The target was a phage protein from Gammaproteobacteria.

Target sequence: MELIGKNNGRMIELKFLYSAVDDISKKEEITVTDYLAIKAFVIAEKQGLEEYAKTLQEDGRELSRDADAYLDLLFRMTADLSYTGEGIESAIFSAQSTACWAFYHWGLDKEK

Starting antibody Fv: VH: EVQLVQSGAEVKKPGSSVKVSCKASGGFSRTLYISWVRQAPGQGLEWMGAILPLRNYKNYAQKFQGRVTITADESTSTAYMELSSLRSEDTAVYYCARQELSQFYFQYWGQGTLVTVSS VL: NFMLTQPHSVSESPGKTVTISCTRSSGSIYSLIVQWYQQRPGSAPTTVIYENDKRPSGVPDRFSGSIDSSSNSASLTISGLKTEDEADYYCQSYDLDNKEFVFGGGTKLTVL

Predicted complex (target, then binder):
């Protein structure tokens, strides 16, 4: 799977992630494969962006505002997807609510 | 248009439990949340928790964790809220309300159920 | 977590304009998505504003919502006040950290 948005940690990357989780959340049956795919993607994106942030820091730079917000989202979704006590559907819907909030909040915030 | 019809008023003693029902006349969908919100006399609105009736997902306000149980019966399109260890402070109108999966507000509300807790 | 603070009551004459504030206790109001509900005596609440400034179908355009960073608050503005607008008004948002809905304390609007 291609890592999306490393140079563009912006609305495009958030829209893709939200759409992926939202599509899974609307399926008649959410499978373990669906869960593992989203979890792996979120973890990979988080790690990639963390490594990029370290590279910038070594040059005395910081993540852009949008990239920093995306990293925060990835941290939150990682926590959502790591909970296993109530099953994979609970993890997916917790992550969906997080991604949905971030997606709409960013859209509304940019209009101001 | 979906209507939410709740069970009738109840009078309860301290220490008991109450179970309020909420029937969704249009049925449940996989993307429909049912939330429970209460309002003590002369007071404001307070969210208690929510259920996604056709999924394995529930969420409770921390204040009510351990005392509230929210369930649903798919065959009757009815959600339930049970509050245990009742106190006089639990006297309130209890509303059910619905929201869609990708929304963070309540589109439709039930008519409310008055629960009075008195000794 | 945070609280949403509203004035206990406001009043104004028919035909005039009133503004009801909703102030966030901690954190920025810009990280919230704010809704407004009208509740008449003996009735369930109804939505008058959602997603900061949008009106549901059937709500008059004299109802408007806004967000102000300088006061850290959201506002419901009702112009051309009518006696039928006399009601309690609640702001509402979502606490992403705790995954809980939060209501303001409510404002009683009197139309004199």
């Amino acid at each position: 799977m291609e890592l999306i948005g490393k140079n563009n940690g912006r609305m495009i990357e958030l829209k893709f992630l939200y759409s992926a989780v939202d599509d899974i959340s609307k399926k008649e049956e959410i499978t373990v494969t669906d869960y593992l795919a989203i979890k792996a993607f979120v973890i990979a994106e988080k790690q990639g962006l963390e490594e990029y942030a370290k590279t910038l820091q070594e040059d005395g730079r910081e993540l852009s505002r949008d990239a920093d917000a995306y990293l925060d989202l990835l941290f939150r979704m990682t926590a959502d997807l790591s909970y296993t006590g109530e099953g994979i559907e609970s993890a997916i819907f917790s992550a969906q609510s997080t991604a949905c909030w971030a997606f709409y909040h960013w859209g509304l915030d940019k209009e101001k | 248009e979906v209507q939410l019809v709740q069970s009738g008023a109840e009078v309860k003693k301290p220490g008991s439990s109450v179970k309020v029902s909420c029937k969704a006349s249009g049925g449940f969908s996989r993307t429909l949340y049912i939330s429970w919100v209460r309002q003590a006399p002369g007071q404001g609105l307070e969210w208690m928790g929510a259920i996604l009736p056709l999924r394995n997902y529930k969420n409770y306000a921390q204040k009510f964790q351990g005392r509230v149980t929210i369930t649903a019966d798919e065959s009757t399109s009815t959600a339930y809220m049970e509050l245990s260890s009742l106190r006089s402070e639990d006297t309130a109108v209890y509303y059910c309300a619905r929201q869609e999966l990708s929304q963070f507000y309540f589109q439709y509300w039930g008519q409310g159920t008055l629960v009075t807790v008195s000794s | 977590n945070f609280m949403l603070t509203q004035p206990h009551s406001v009043s104004e004459s028919p035909g005039k304009t009133v503004t009801i504030s909703c102030t966030r206790s901690s954190g920025s109001i810009y990280s919230l998505i704010v809704q407004w509900y009208q509740q008449r005596p003996g009735s369930a609440p109804t939505t008058v504003i959602y997603e900061n400034d949008k009106r549901p179908s059937g709500v008059p355009d004299r109802f408007s919502g806004s967000i102000d960073s300088s006061s850290n608050s959201a506002s419901l503005t009702i112009s051309g006040l009518k006696t039928e607008d006399e009601a309690d008004y609640y702001c509402q948002s979502y606490d992403l950290d705790n995954k809980e809905f939060v209501f303001g304390g409510g404002t009683k609007l009197t139309v004199l």

All structures and effects on binding described here came from predicting and scoring complexes, not from measurements.

The first variant swapped H:Leu101 to Phe and L:Tyr94 to Phe, and predicted affinity fell sharply. (H: and L: mark the antibody's heavy and light chains, each numbered sequentially; target residues have no prefix.) H:Leu101 had rested against Lys26, Phe93 and Gln96, while L:Tyr94 only grazed Ser97 and Trp101. The variant could not be placed reliably on the target, so the cause stayed unclear.

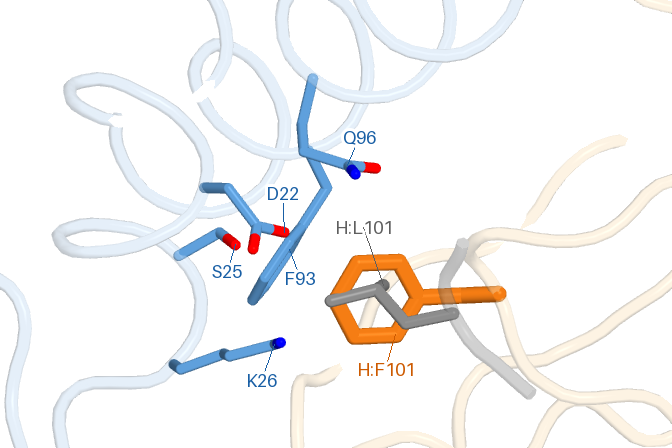
H:Leu101 to Phe near Lys26, Phe93 and Gln96, with the old side chain gray, the new one orange and target residues blue. The close-ups each come from a single predicted structure, whose polar contacts are dashed; the text follows the consensus of the predictions, so the two can differ.

Next came H:Arg55 to Lys, H:Tyr57 to Phe, L:Tyr30 to Leu and L:Ile33 to Asp. The modelled interaction got much weaker, with no dependable structure. H:Arg55 had formed a salt bridge with Glu89 and hydrogen bonds to the backbone of Ser25, Lys27 and Glu28, a network that lysine's single amine would struggle to copy. Aspartate may also have been costly where L:Ile33 had nestled among Trp101, Tyr104, His105 and Leu108.

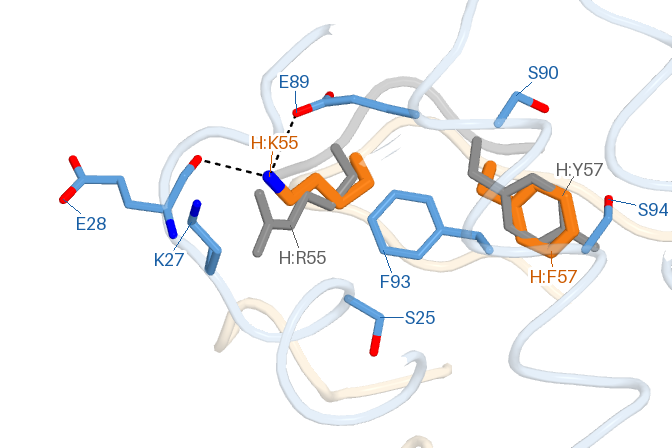
H:Arg55 to Lys and H:Tyr57 to Phe, with Ser25, Glu28, Glu89 and Phe93.

Swapping H:Asn56 to Ser, H:Ser102 to Leu, L:Ser31 to Pro and L:Leu96 to Phe was expected to reduce affinity greatly. No trustworthy complex emerged. Leucine could not have kept the side-chain hydrogen bonding of H:Ser102, whose partners were Tyr18, Asp22 and Gln96, and a phenyl ring may have crowded the place L:Leu96 held against Arg76, Thr98 and Trp101.

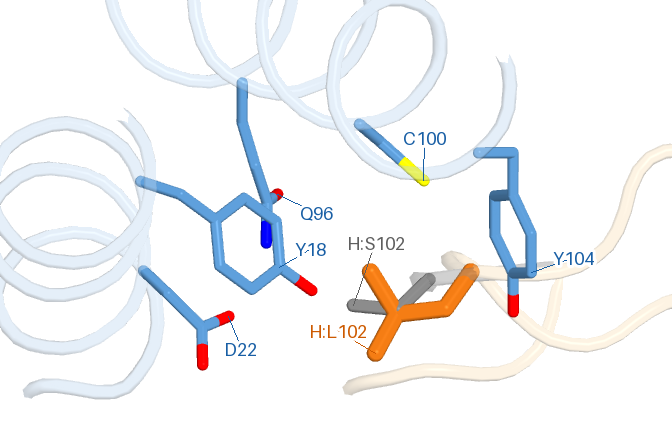
H:Ser102 to Leu beside Tyr18, Asp22 and Gln96.

With H:Leu101 to Phe and H:Ser102 to Arg, predicted affinity rose. H:Phe101 lay against Ser25, Phe93 and Gln96, and its backbone hydrogen-bonded to Gln96. H:Arg102 traded serine's hydrogen bonds for a salt bridge with Asp22, despite the positive Lys26 nearby. Since the same phenylalanine had appeared in the first variant, its value may have depended on the accompanying swap. Both swaps were carried forward as the best design so far.

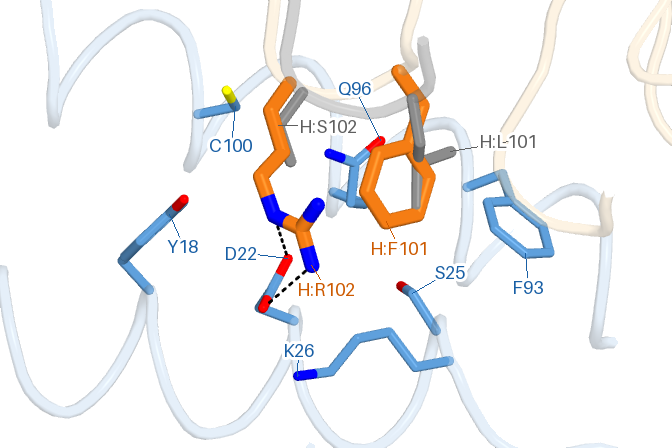
H:Leu101 to Phe and H:Ser102 to Arg, with Asp22, Lys26, Phe93 and Gln96.

On that background, H:Arg30 to Phe and H:Arg55 to Tyr made the modelled interaction far weaker. H:Phe30 still touched Glu28. H:Tyr55 hydrogen-bonded to the backbone from Ser25 to Lys27 but gave up the Glu89 salt bridge, and neighbouring H:Asn56 lost its bonds to Glu86 and Glu89. This acidic patch seemed to prefer a positive partner.

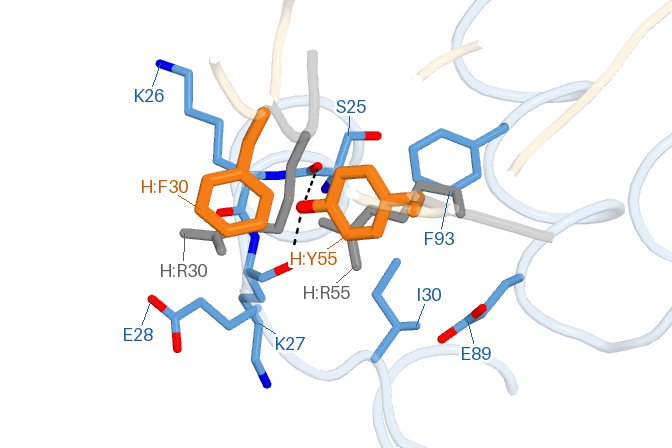
H:Arg55 to Tyr and H:Arg30 to Phe, with Lys27, Glu28, Glu89 and Phe93.

Another variant combined H:Phe101 to Ala, L:Ile33 to Pro, L:Glu51 to Trp and L:Leu96 to Val. Predicted affinity fell steeply, and the binding geometry became uncertain. The smaller alanine and valine probably sacrificed packing against Phe93 and Trp101, respectively, while proline may have distorted its loop.

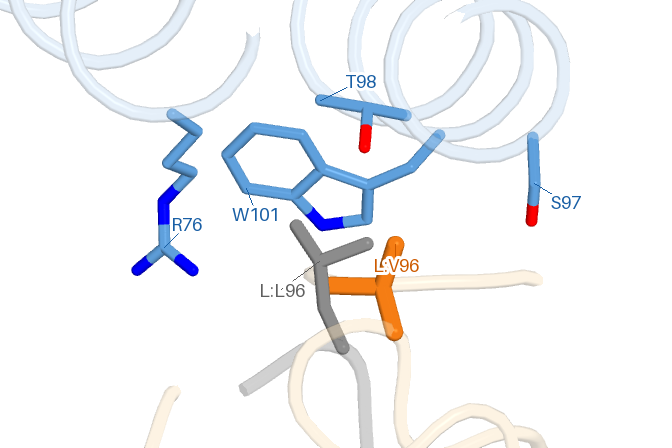
L:Leu96 to Val among Arg76, Thr98 and Trp101.

The pair L:Ser31 to Arg and L:Asn52 to Asp left predicted affinity about the same. Where the serine had brushed Trp101 and His105, L:Arg31 leaned on Trp106, and L:Asp52 made a salt bridge with Lys110 from a position that had lacked a steady partner. The extra contacts brought no clear benefit, and the variant was set aside.

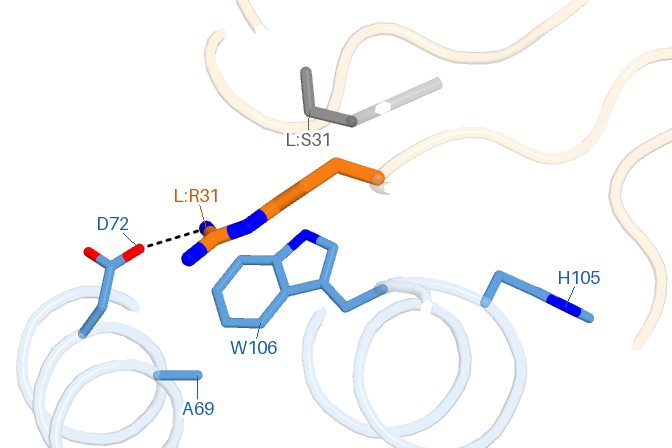
L:Ser31 to Arg with Asp72, His105 and Trp106.

H:Tyr57 to Gln, H:Arg102 to Lys, L:Ser31 to Phe and L:Ile33 to Tyr were together expected to reduce affinity severely. There was no reliable complex to inspect. Glutamine removed a ring that had covered Ser90, Phe93 and Ser94, lysine may have met Asp22 less well than arginine, and the new light-chain aromatics may have lacked room near Trp101 and His105.

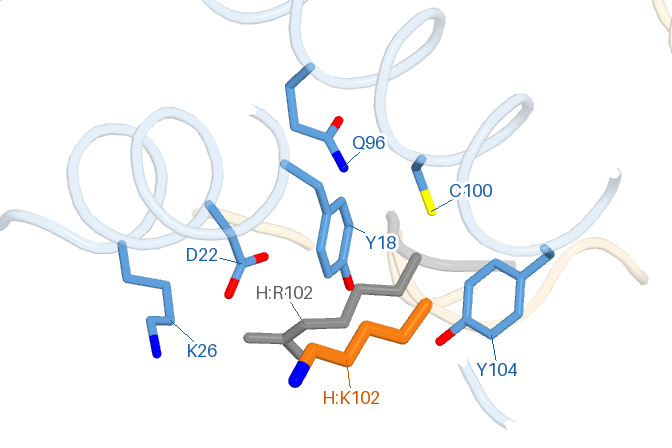
H:Arg102 to Lys, overlaid on the earlier design's pose, near Asp22, Lys26 and Gln96.

After the swaps H:Leu52 to Arg and L:Lys99 to Arg, the modelled interaction got much weaker and had no settled arrangement. The first put a charge where leucine had pressed on Phe93. The second kept its charge, but arginine's broad tip may not have fitted where lysine had paired with Asp80 and hydrogen-bonded to Ser97, Thr98 and the Ser94 backbone.

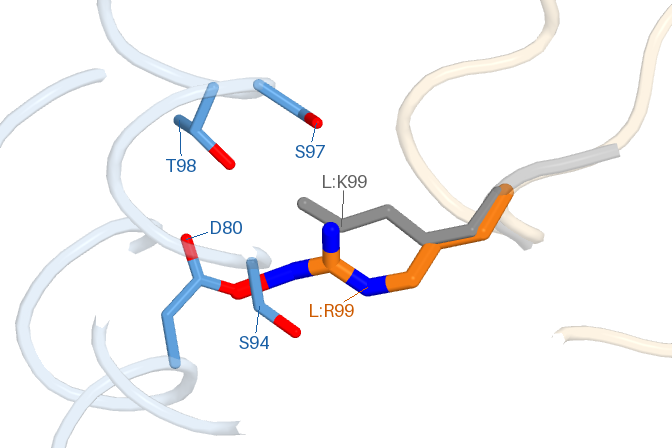
L:Lys99 to Arg with Asp80, Ser94, Ser97 and Thr98.

H:Arg30 to Leu with L:Asn52 to Asp left the modelled interaction essentially unchanged, so the best design so far stood. Leucine touched Glu28 as arginine had, suggesting that this contact needed no charge. L:Asp52 now paired with Lys6 rather than Lys110, a hint that neither salt bridge was a firm anchor.

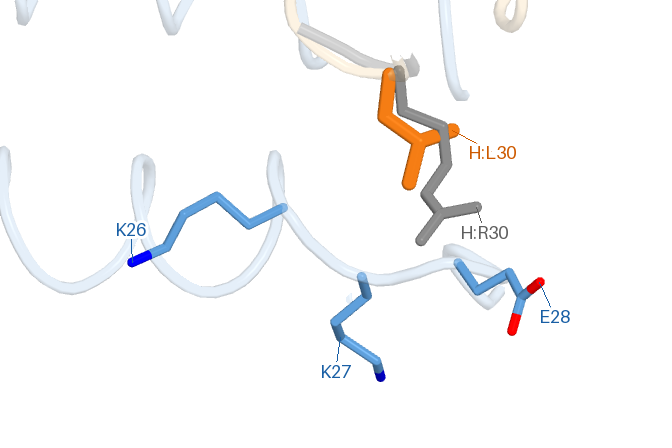
H:Arg30 to Leu beside Lys26, Lys27 and Glu28.

A heavy-chain variant carried H:Tyr33 to Trp, H:Tyr57 to Ser, H:Arg102 to Val and H:Phe104 to Lys. Its predicted affinity fell a long way, and its placement was unreliable. The swaps removed the charge that paired with Asp22, along with the rings of H:Tyr57 on Phe93 and H:Phe104 on Cys100 and Trp101. Any of these losses could have mattered.

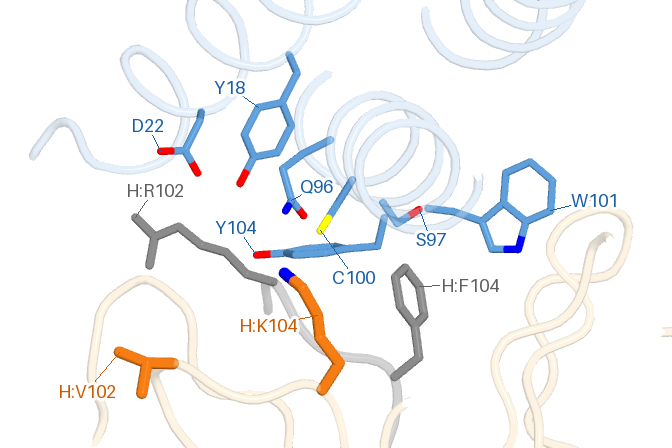
H:Phe104 to Lys and H:Arg102 to Val, overlaid on the earlier design's pose, with Asp22, Cys100 and Trp101.

Changing H:Arg102 to Ile and L:Lys99 to Ser was expected to reduce affinity heavily. No convincing structure resulted, but neither neutral replacement could have kept the salt bridges to Asp22 and Asp80, which plausibly explained the drop.

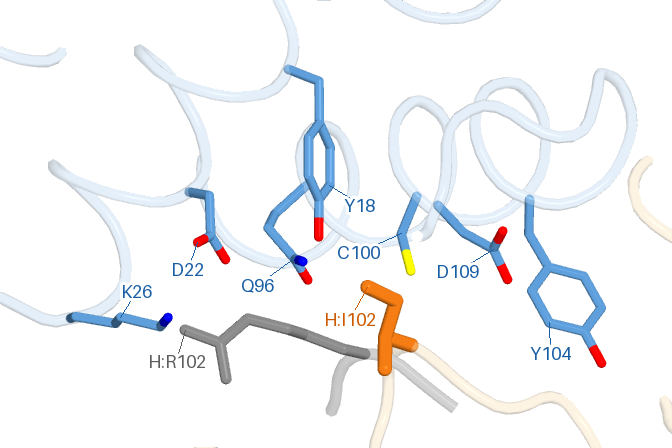
H:Arg102 to Ile near Tyr18, Asp22 and Lys26.

Then came H:Arg30 to Gly, H:Arg55 to Ser, H:Tyr57 to Pro and L:Asp97 to Asn, and the modelled interaction became far weaker. The antibody's position was again uncertain. Serine was probably too short for the H:Arg55 network, proline offered Phe93 no aromatic face, and asparagine lacked the charge that had paired L:Asp97 with Arg76.

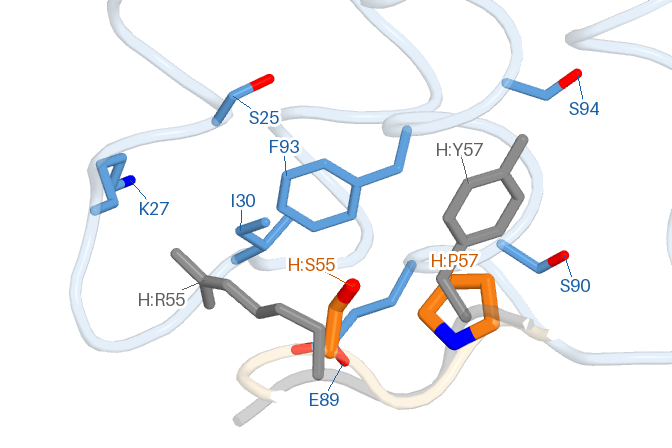
H:Arg55 to Ser and H:Tyr57 to Pro, overlaid on the earlier design's pose, with Ser25, Glu89 and Phe93.

With H:Arg30 to Lys and H:Phe101 to Asp, predicted affinity fell sharply. H:Asp101 hydrogen-bonded to Gln96 but lost the packing on Phe93 and brought a negative charge close to Asp22, a likely repulsion. H:Lys30 left Glu28 and only skimmed Lys26, while H:Arg55 lost its links to Glu28 and Glu89.

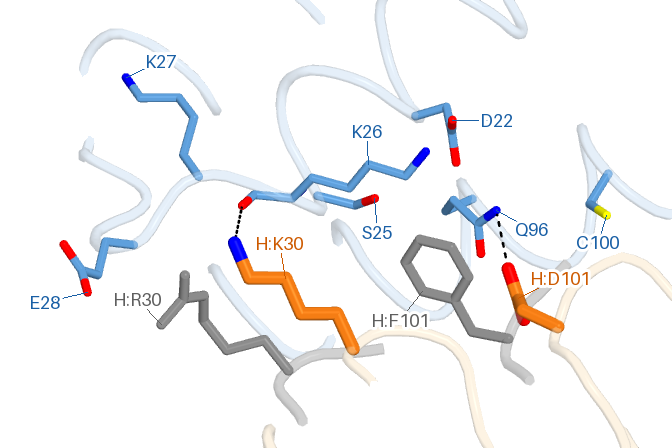
H:Phe101 to Asp and H:Arg30 to Lys, with Asp22, Lys26, Glu28 and Gln96.

The combination of H:Arg30 to Leu, H:Leu32 to Tyr, L:Ser31 to Arg and L:Asn52 to Asp was expected to enhance affinity, and all four swaps were kept. L:Arg31 now formed a salt bridge with Asp72, although near the positive Arg76, and both lay against Trp101 and hydrogen-bonded to it through its own backbone. L:Asp52 and the backbone of L:Glu51 hydrogen-bonded to Tyr104, and H:Leu30 stayed on Glu28.

H:Tyr32, the only previously untried change, had no steady target contact, like the leucine before it. The other swaps had made little difference in pairs. The new light-chain contacts may have supplied the gain, but the contacts alone did not explain why they formed only here.

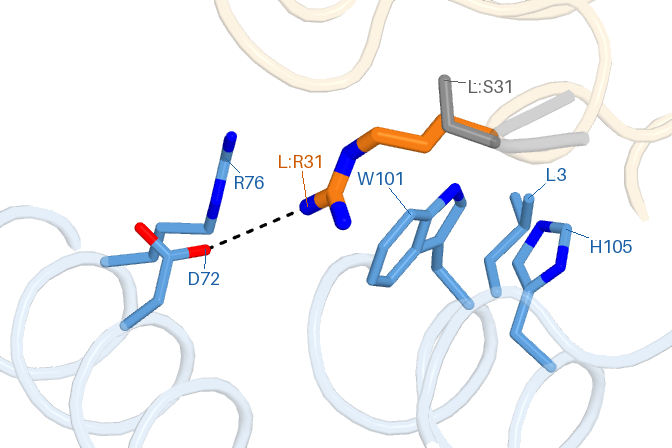
L:Ser31 to Arg with Asp72, Arg76 and Trp101.

That variant, which also carried H:Phe101 and H:Arg102, was the best overall, with a confidently modelled interface and predicted affinity far above the start.

Final design: VH: EVQLVQSGAEVKKPGSSVKVSCKASGGFSLTYYISWVRQAPGQGLEWMGAILPLRNYKNYAQKFQGRVTITADESTSTAYMELSSLRSEDTAVYYCARQEFRQFYFQYWGQGTLVTVSS VL: NFMLTQPHSVSESPGKTVTISCTRSSGSIYRLIVQWYQQRPGSAPTTVIYEDDKRPSGVPDRFSGSIDSSSNSASLTISGLKTEDEADYYCQSYDLDNKEFVFGGGTKLTVL

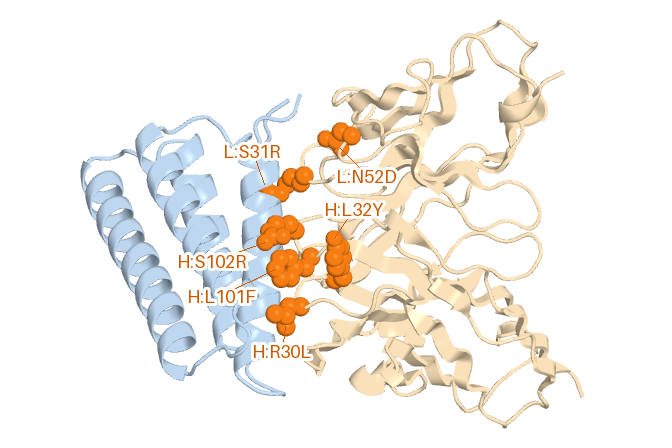
The whole final complex, with the target pale blue, the antibody pale orange and side chains that differ from the start as orange spheres.

The predictions favored a binder that covered the target's helical aromatics with large hydrophobic or aromatic side chains: H:Leu52, H:Tyr57 and H:Phe101 on Phe93, and H:Phe104, L:Ile33 and L:Leu96 on Trp101. Around these they favored complementary charges, with H:Arg55 at Glu89, H:Arg102 at Asp22, L:Lys99 at Asp80 and L:Asp97 at Arg76. L:Arg31 and L:Asp52 were favored only in the final combination, while position H:30 accepted either arginine or leucine.

The predictions disfavored variants that shrank the packing residues or gave them a charge, put an acid near Asp22, or removed the established salt bridges. Even exchanges between lysine and arginine appeared only in variants with much lower predicted affinity. Because every variant held several swaps, these preferences were better supported as a pattern than at any single position.